The target is a bacterial LppA-like lipoprotein.

Target sequence: MRTSPAALLPVLVASALLGGCSAPGGLDPAEARDRFTTVLDDTQNEVGGEWENVDDPTARNCTIPLFVDGTRYPALRLADAPRDASEAAAAVTEYWQGLDYRVDSTAVGDVTELQGSGRGEVLVFRVSDDGMTLQGESECRPD

Starting nanobody, numbered sequentially along the chain: QVQLQESGGGLVQPGGSLRLSCAASGTTFGLAGMGWYRQAPGKERELVASIIFGVKIKYAESVEGRFTISRDNVKNTLYLQMNSLKPEDTAMYYCRDMTTFSWGQGTQVTVSS

This is the structural model for those sequences.
């Protein structure tokens, strides 16, 4: 004779409402910045080398369609030339495509420029015998 | 594509001063990282001074305290104020956009008696 009533434990989920209202429909500007800079940091790791991050800390005003004011953040990262510029460009291309960015490649003289498009961000990687730069802006998000 | 045009070079006596200008056009992200370089005859081009936004200014040791880099973001113009000039400062001076790797045409500075 074994009867055990199933004990229904009430799951008390204490919702810690940590301050700050997010903008409607997604990430706030700081969260969009964090996503964006994580992609840049990981891109730098994929390419290797010694990078100097020189991001302008000042946010930029931007406009979202239908006259919504927003905020986005620029970034700039610099490094010395890689051992092989074509391998660096290929690594960045493969990495960004793996994150579902569309990658457009152009040549300006001996500089290879990759532009990554997606998530409302701007990503630009440049490589030549003179060095590498990684530049961009986070998604414009409502204030 | 970025276009850079230097001016303000010339002949000056030791201890004199010059101010170099670099007018920039065609930028997409503004003048994010800019520098002055110089090349003396028979030598490699070397960094003299750089300015990145308002975050970082650097000088070569040989010019620190004598040269001042600055920028005017309204005019998209980079400056190099050169004081207490020495014969060793004789070189072709170049403006560079360090973000796009673009170079100007250069302006000659000659420090001679």
């Amino acid at each position: 004779m074994r009867t055990s009533p199933a004990a229904l434990l009430p799951v008390l989920v204490a919702s810690a409402l940590l301050g700050g209202c997010s903008a409607p429909g997604g990430l706030d500007p700081a969260e969009a910045r964090d996503r964006f800079t994580t992609v840049l940091d990981d891109t730098q790791n994929e390419v290797g080398g010694e990078w100097e991050n020189v991001d302008d800390p000042t946010a930029r005003n931007c406009t979202i369609p239908l006259f919504v004011d927003g905020t986005r953040y620029p970034a700039l990262r610099l490094a010395d030339a890689p051992r092989d510029a074509s391998e660096a460009a290929a690594a960045v291309t493969e990495y960004w495509q793996g994150l579902d960015y569309r990658v457009d490649s152009t040549a300006v003289g001996d500089v290879t420029e990759l532009q990554g498009s997606g998530r409302g961000e701007v990503l630009v990687f440049r490589v030549s015998d003179d060095g590498m730069t990684l530049q961009g802006e986070s998604e414009c998000r409502p204030d | 594509q970025v276009q850079l045009q230097e001016s303000g070079g010339g002949l000056v006596q030791p201890g004199g001063s010059l101010r170099l200008s670099c007018a920039a056009s065609g930028t997409t992200f503004g003048l994010a990282g800019m520098g002055w370089y110089r090349q003396a005859p028979g030598k490699e081009r070397e960094l003299v001074a750089s300015i990145i936004f308002g975050v970082k200014i650097k000088y070569a040791e040989s010019v620190e305290g004598r040269f001042t880099i600055s920028r005017d973001n309204v005019k998209n113009t980079l400056y190099l104020q050169m004081n207490s000039l020495k014969p060793e400062d004789t070189a072709m001076y170049y403006c560079r956009d360090m973000t796009t790797f673009s170079w100007g045409q250069g302006t000659q500075v000659t420090v001679s008696s």

All structures and binding effects described here come from computation rather than measurement.

What happens with Phe53Leu and Val55Leu in the nanobody's CDR2? Phe53 rests against the target's Asp55, Asp56 and Leu76, while Val55 has no stable contact.

Prediction: The pair is deleterious. Leu53 keeps only the target's Asp56, and Leu55 gains nothing. Leucine probably cannot cover as much surface as the flat ring.

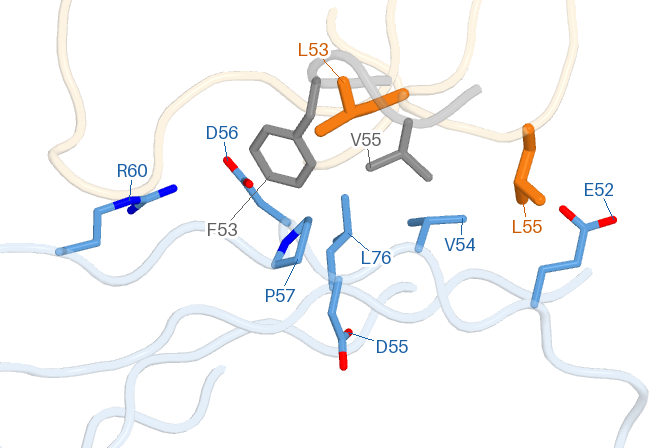
Phe53Leu and Val55Leu near the target's Asp55, Asp56 and Leu76, with old side chains gray, new ones orange and target residues blue. Here and below, any dashes link polar atoms that lie close in one sampled model; a bond that most other predictions lack is treated as absent in the text.

How do Lys56Phe and Lys58Ser fare on the starting design? Both CDR2 lysines form salt bridges with the target's Glu52.

Prediction: This candidate is strongly deleterious and has no reliable binding pose. Removing both positive partners of an acidic residue is a plausible cause.

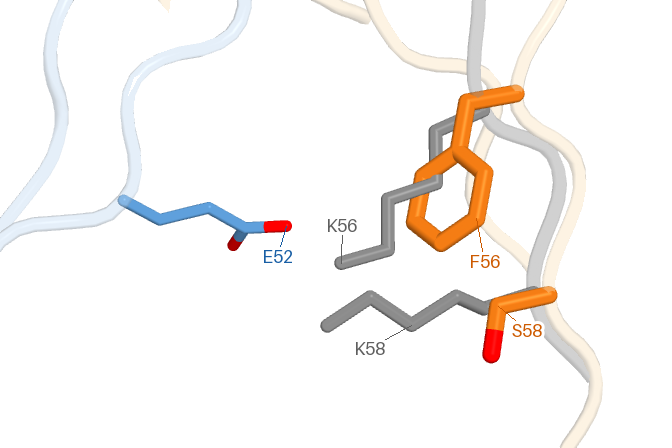
Lys56Phe and Lys58Ser overlaid on the earlier pose, beside the target's Glu52.

What about Gly33Arg with Phe53Gln? Gly33, in CDR1, grazes the target's Leu76, which Phe53 also covers, along with the target's Asp55 and Asp56.

Prediction: The effect is strongly deleterious, leaving the pose uncertain. Arginine may not fit where glycine sat, or glutamine may be a poor substitute for the ring.

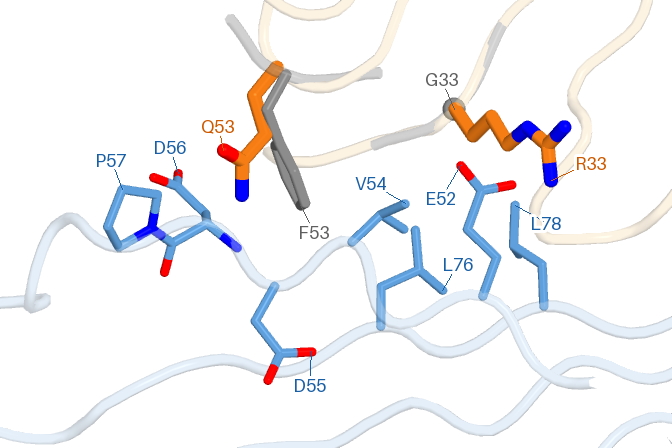
Gly33Arg and Phe53Gln overlaid on the earlier pose, near the target's Asp55, Asp56 and Leu76.

What does Phe29Leu do? This CDR1 phenylalanine lies against the target's Gln135 and Glu137.

Prediction: The edit is beneficial, and the candidate becomes the current lead. Leu29 keeps the target's Gln135 and trades Glu137 for Val122, a more natural partner for a hydrophobic side chain. The binder's Phe53 also gains the target's Pro74 and Ala75, suggesting that the nanobody settles a little differently.

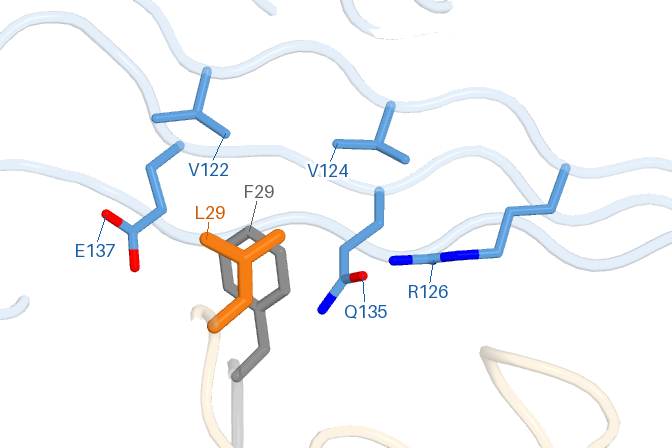
Phe29Leu near the target's Val122, Gln135 and Glu137.

How does the current lead respond to Phe53Gly? The ring now spans the target's Asp55, Asp56, Pro74, Ala75 and Leu76.

Prediction: Losing it is strongly deleterious. Gly53 only brushes the target's Val54 and Asp56. The binder's Leu29 loses its contacts too, and its Gln1 leaves the target's Val108, so the ring seems to steady the wider interface.

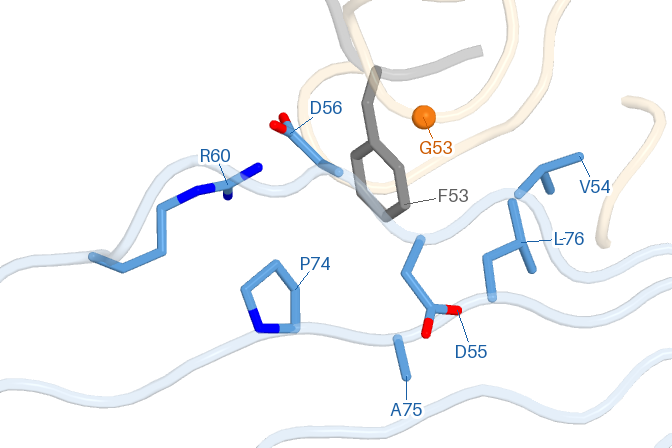
Phe53Gly near the target's Asp55, Asp56, Pro74, Ala75 and Leu76.

What follows from Lys56Phe with Met98Glu? Lys56 pairs with the target's Glu52 and lies against Val54, while Met98, in CDR3, lightly touches the target's Leu78 and Thr133.

Prediction: Together they are strongly deleterious. Phe56 finds no lasting partner, Glu98 only grazes the target's Thr133, and the binder's Lys58 loses its salt bridge as well. The ring may fit poorly, or the added negative charge may suit this acidic target badly.

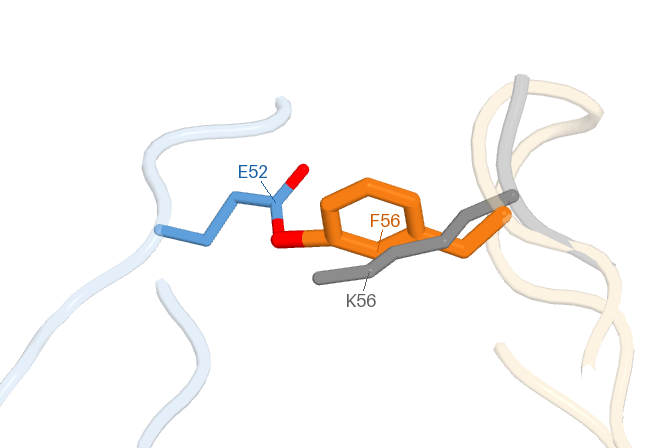
Lys56Phe beside the target's Glu52, with the old binder overlaid on the new pose.

How do Leu29Ile and Gly30Tyr affect CDR1? Leu29 sits on the target's Val122 and Gln135, and Gly30 just reaches that same glutamine.

Prediction: The combination is strongly deleterious. Ile29 holds no stable contact, and Tyr30 merely skims the target's Asp56 and Arg60. Isoleucine's branching near the backbone, or the loss of a flexible glycine, could unsettle the loop.

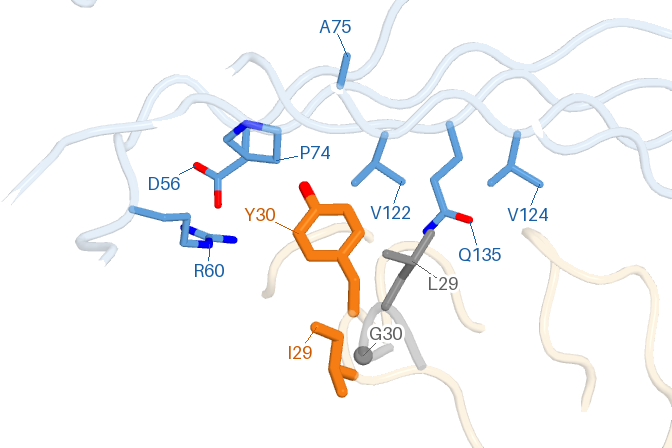
Leu29Ile and Gly30Tyr near the target's Asp56, Arg60, Val122 and Gln135.

What if Phe53Val is combined with Thr99Tyr? Phe53 covers the target's Asp55, Asp56 and Pro74 to Leu76. Thr99, in CDR3, touches the target's Leu76 and Gln135 and makes a backbone hydrogen bond to Thr133.

Prediction: These edits prove strongly deleterious, with no dependable pose. Valine probably leaves a gap, while tyrosine may crowd a close-fitting spot.

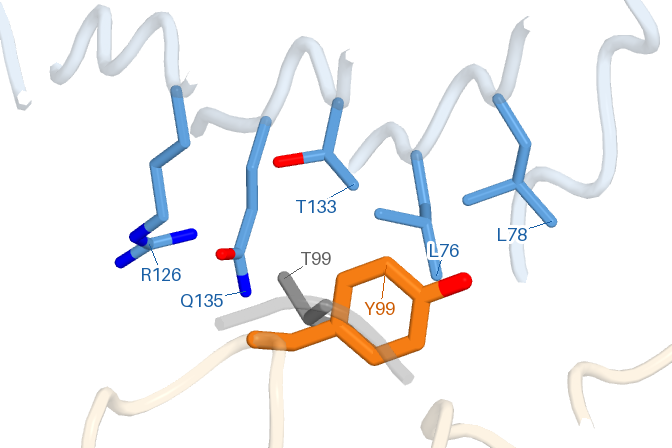
Thr99Tyr near the target's Leu76, Thr133 and Gln135.

What comes of Ile52Leu and Thr99Asn? Ile52, in CDR2, meets the target's Val54, and Thr99 sits among the target's Leu76, Thr133 and Gln135.

Prediction: Although chemically modest, the pair is strongly deleterious, and the nanobody cannot be placed reliably. Either site may be sensitive to side-chain shape.

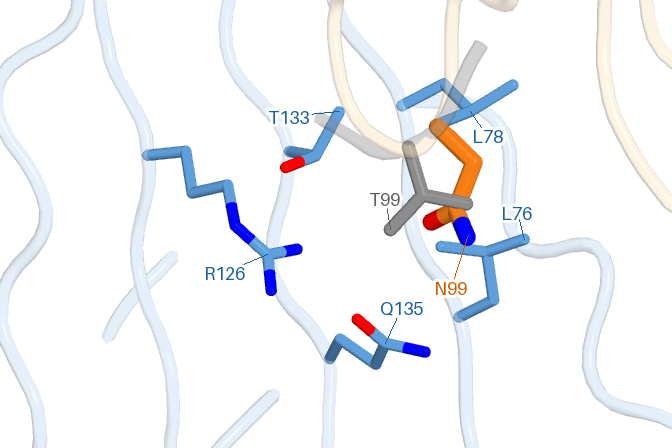
Thr99Asn near the target's Leu76, Thr133 and Gln135.

What is the effect of Leu29Val alone? The leucine contacts the target's Val122 and Gln135.

Prediction: It is strongly deleterious. Val29 has no steady partner, and the binder's Gln1 and Phe53 also lose contacts. Valine and isoleucine both branch at the beta carbon, so this position may need more reach and less bulk near the backbone.

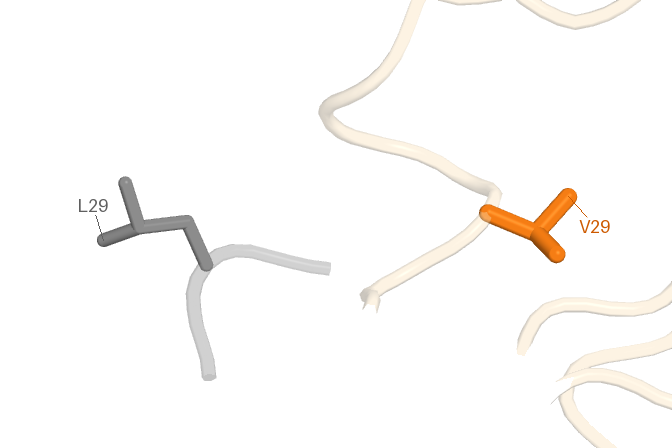
Leu29Val, with the old binder overlaid on the new pose.

How does CDR3 take Thr99Leu and Thr100Glu? Thr99 contacts the target's Leu76, Thr133 and Gln135, and Thr100 leans on the target's Arg126.

Prediction: The result is strongly deleterious, and no convincing pose emerges. Glutamate could in principle pair with the target's arginine, but it might be repelled by the target's nearby Asp130, and leucine may be too large.

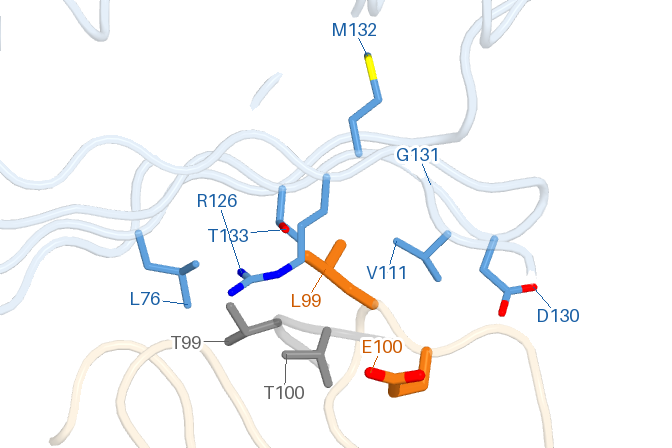
Thr99Leu and Thr100Glu overlaid on the earlier pose, near the target's Leu76, Arg126, Asp130 and Thr133.

What about Ala32Pro with Thr99Ala? Ala32, in CDR1, only grazes the target's Leu76 and Gln135. Thr99 rests on both and hydrogen-bonds to the target's Thr133.

Prediction: This candidate is beneficial and takes over as the current lead. Pro32 now presses on the target's Leu76 and Gln135, while Ala99 makes backbone hydrogen bonds to the target's Arg126 and Thr133. The binder's Leu29 gains the target's Val124 and a backbone hydrogen bond to Gln135. Proline may fill the space threonine vacates, letting CDR3 lie closer, though neither edit is tried alone.

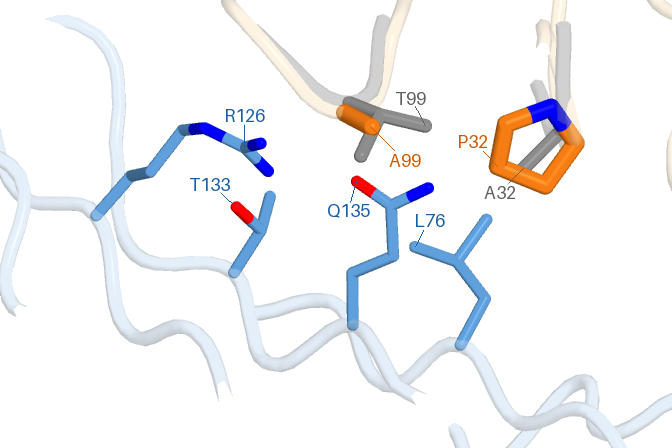
Ala32Pro and Thr99Ala near the target's Leu76, Arg126, Thr133 and Gln135.

What does Met98Leu change? The methionine makes glancing contact with the target's Leu78 and Thr133.

Prediction: The edit is neutral and is not kept. Leu98 touches the same residues just as lightly, as might be expected from a similar side chain at a peripheral site.

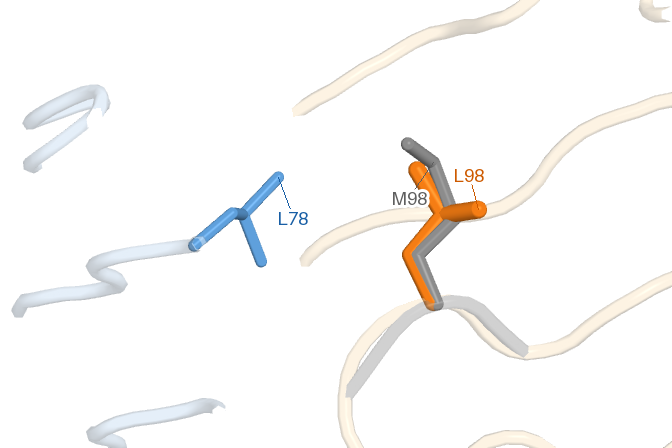
Met98Leu beside the target's Leu78.

How do Leu29His and Lys56Leu fare? Leu29 contacts the target's Val124 and Gln135, with a backbone hydrogen bond to the latter. In the current lead, Lys56 lies on the target's Val54 without its earlier salt bridge.

Prediction: The pair is beneficial, giving a new current lead. His29 retains the target's Val124 and the hydrogen bond, and Leu56 reaches the target's Val54 and Pro57. Leucine plausibly suits that hydrophobic patch, and histidine, like leucine, has no beta branch. Their separate contributions are unknown.

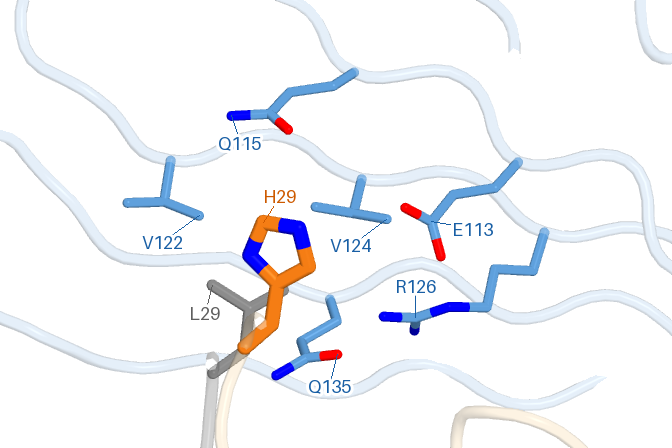
Leu29His near the target's Val122, Val124 and Gln135.

What happens with Arg96Leu and Phe101Leu in CDR3? Arg96 now only brushes the target's Asp130, while Phe101 nestles among the target's Val111, Arg126, Ser128 and Asp130 to Thr133.

Prediction: The outcome is strongly deleterious, with no trustworthy pose. Leucine probably underfills the ring's site, although losing a positive charge near the aspartate may also matter.

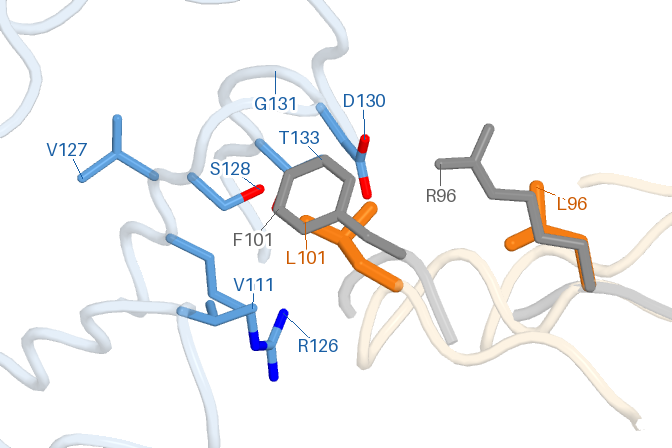
Arg96Leu and Phe101Leu overlaid on the earlier pose, near the target's Val111, Arg126, Asp130 and Thr133.

What does Gly33Asp do by itself? The glycine makes faint contact with the target's Leu76.

Prediction: This single edit is strongly deleterious and leaves the pose unresolved. Since the arginine candidate also fares badly, the likely problem is limited room, or burying a charge of either sign beside the target's leucine.

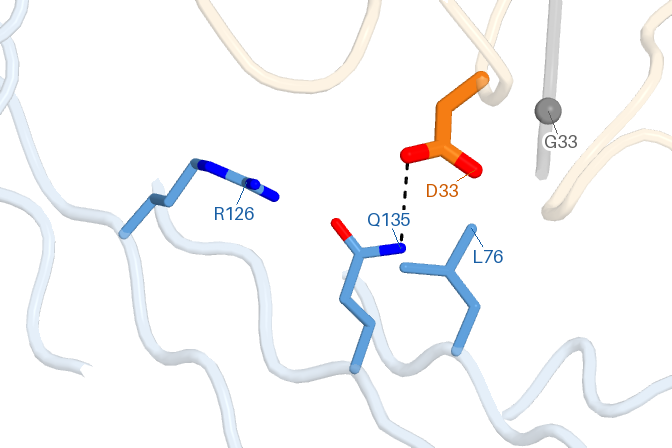
Gly33Asp near the target's Leu76, Arg126 and Gln135.

What if Pro32Ala and Ala99Thr restore the original residues? Pro32 sits against the target's Leu76 and Gln135, and Ala99 makes backbone hydrogen bonds to the target's Arg126 and Thr133.

Prediction: The reversal is deleterious, so the current lead stands. Ala32 hardly reaches the target's Leu76 and Gln135, and Thr99 regains them but loses the bond to the target's Arg126. This supports the idea that proline and alanine share the space better.

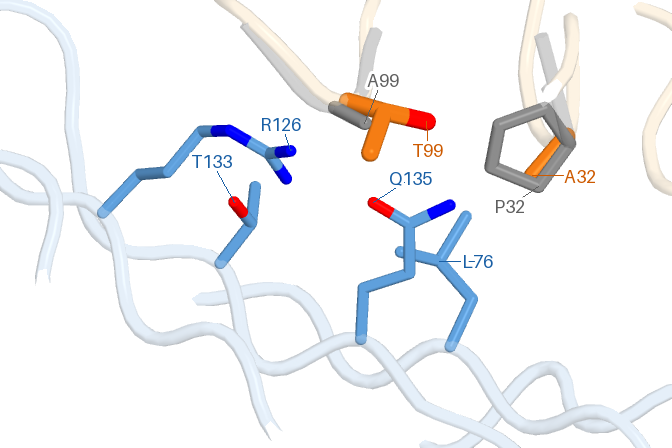
Pro32Ala and Ala99Thr near the target's Leu76, Arg126, Thr133 and Gln135.

The best design overall carries Phe29His (by way of leucine), Ala32Pro, Lys56Leu and Thr99Ala. It is predicted to be far better than the start, with a confidently modelled interface.

Final sequence: QVQLQESGGGLVQPGGSLRLSCAASGTTHGLPGMGWYRQAPGKERELVASIIFGVLIKYAESVEGRFTISRDNVKNTLYLQMNSLKPEDTAMYYCRDMATFSWGQGTQVTVSS

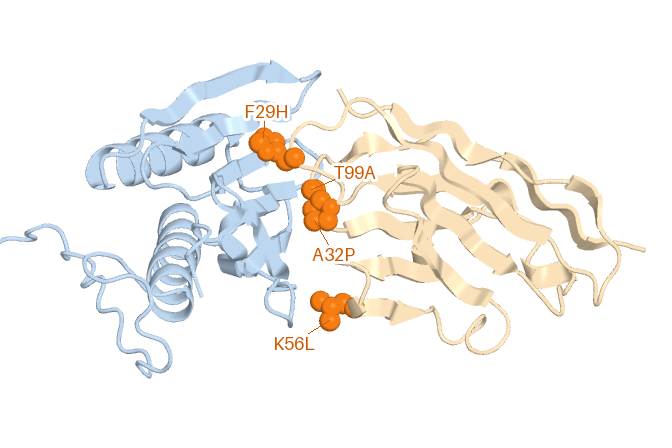
The final complex, with the target pale blue, the binder pale orange and side chains that differ from the start as orange spheres.

For this target, the predictions favor two aromatic anchors on the binder: Phe53 across the target's Asp55, Asp56 and Pro74 to Leu76, and Phe101 among the target's Val111, Arg126 and Asp130 to Thr133. The evidence is firmer for Phe53, which is also edited alone. Between the anchors, they favor compact binder residues: Pro32 on the target's Leu76 and Gln135, Gly33 beside it, and Ala99 making backbone hydrogen bonds to the target's Arg126 and Thr133.

At the edges, they favor histidine or leucine at binder position 29, near the target's Val124 and Gln135. In CDR2, Ile52 and Leu56 cover the target's Val54, with Leu56 extending to Pro57, and Lys58 pairs with the target's Glu52. The predictions argue against shrinking either anchor, placing a charge at binder position 33 or using beta-branched residues at 29. Less certainly, because these edits come only in pairs, they also discourage phenylalanine at 56 and anything larger than threonine at 99.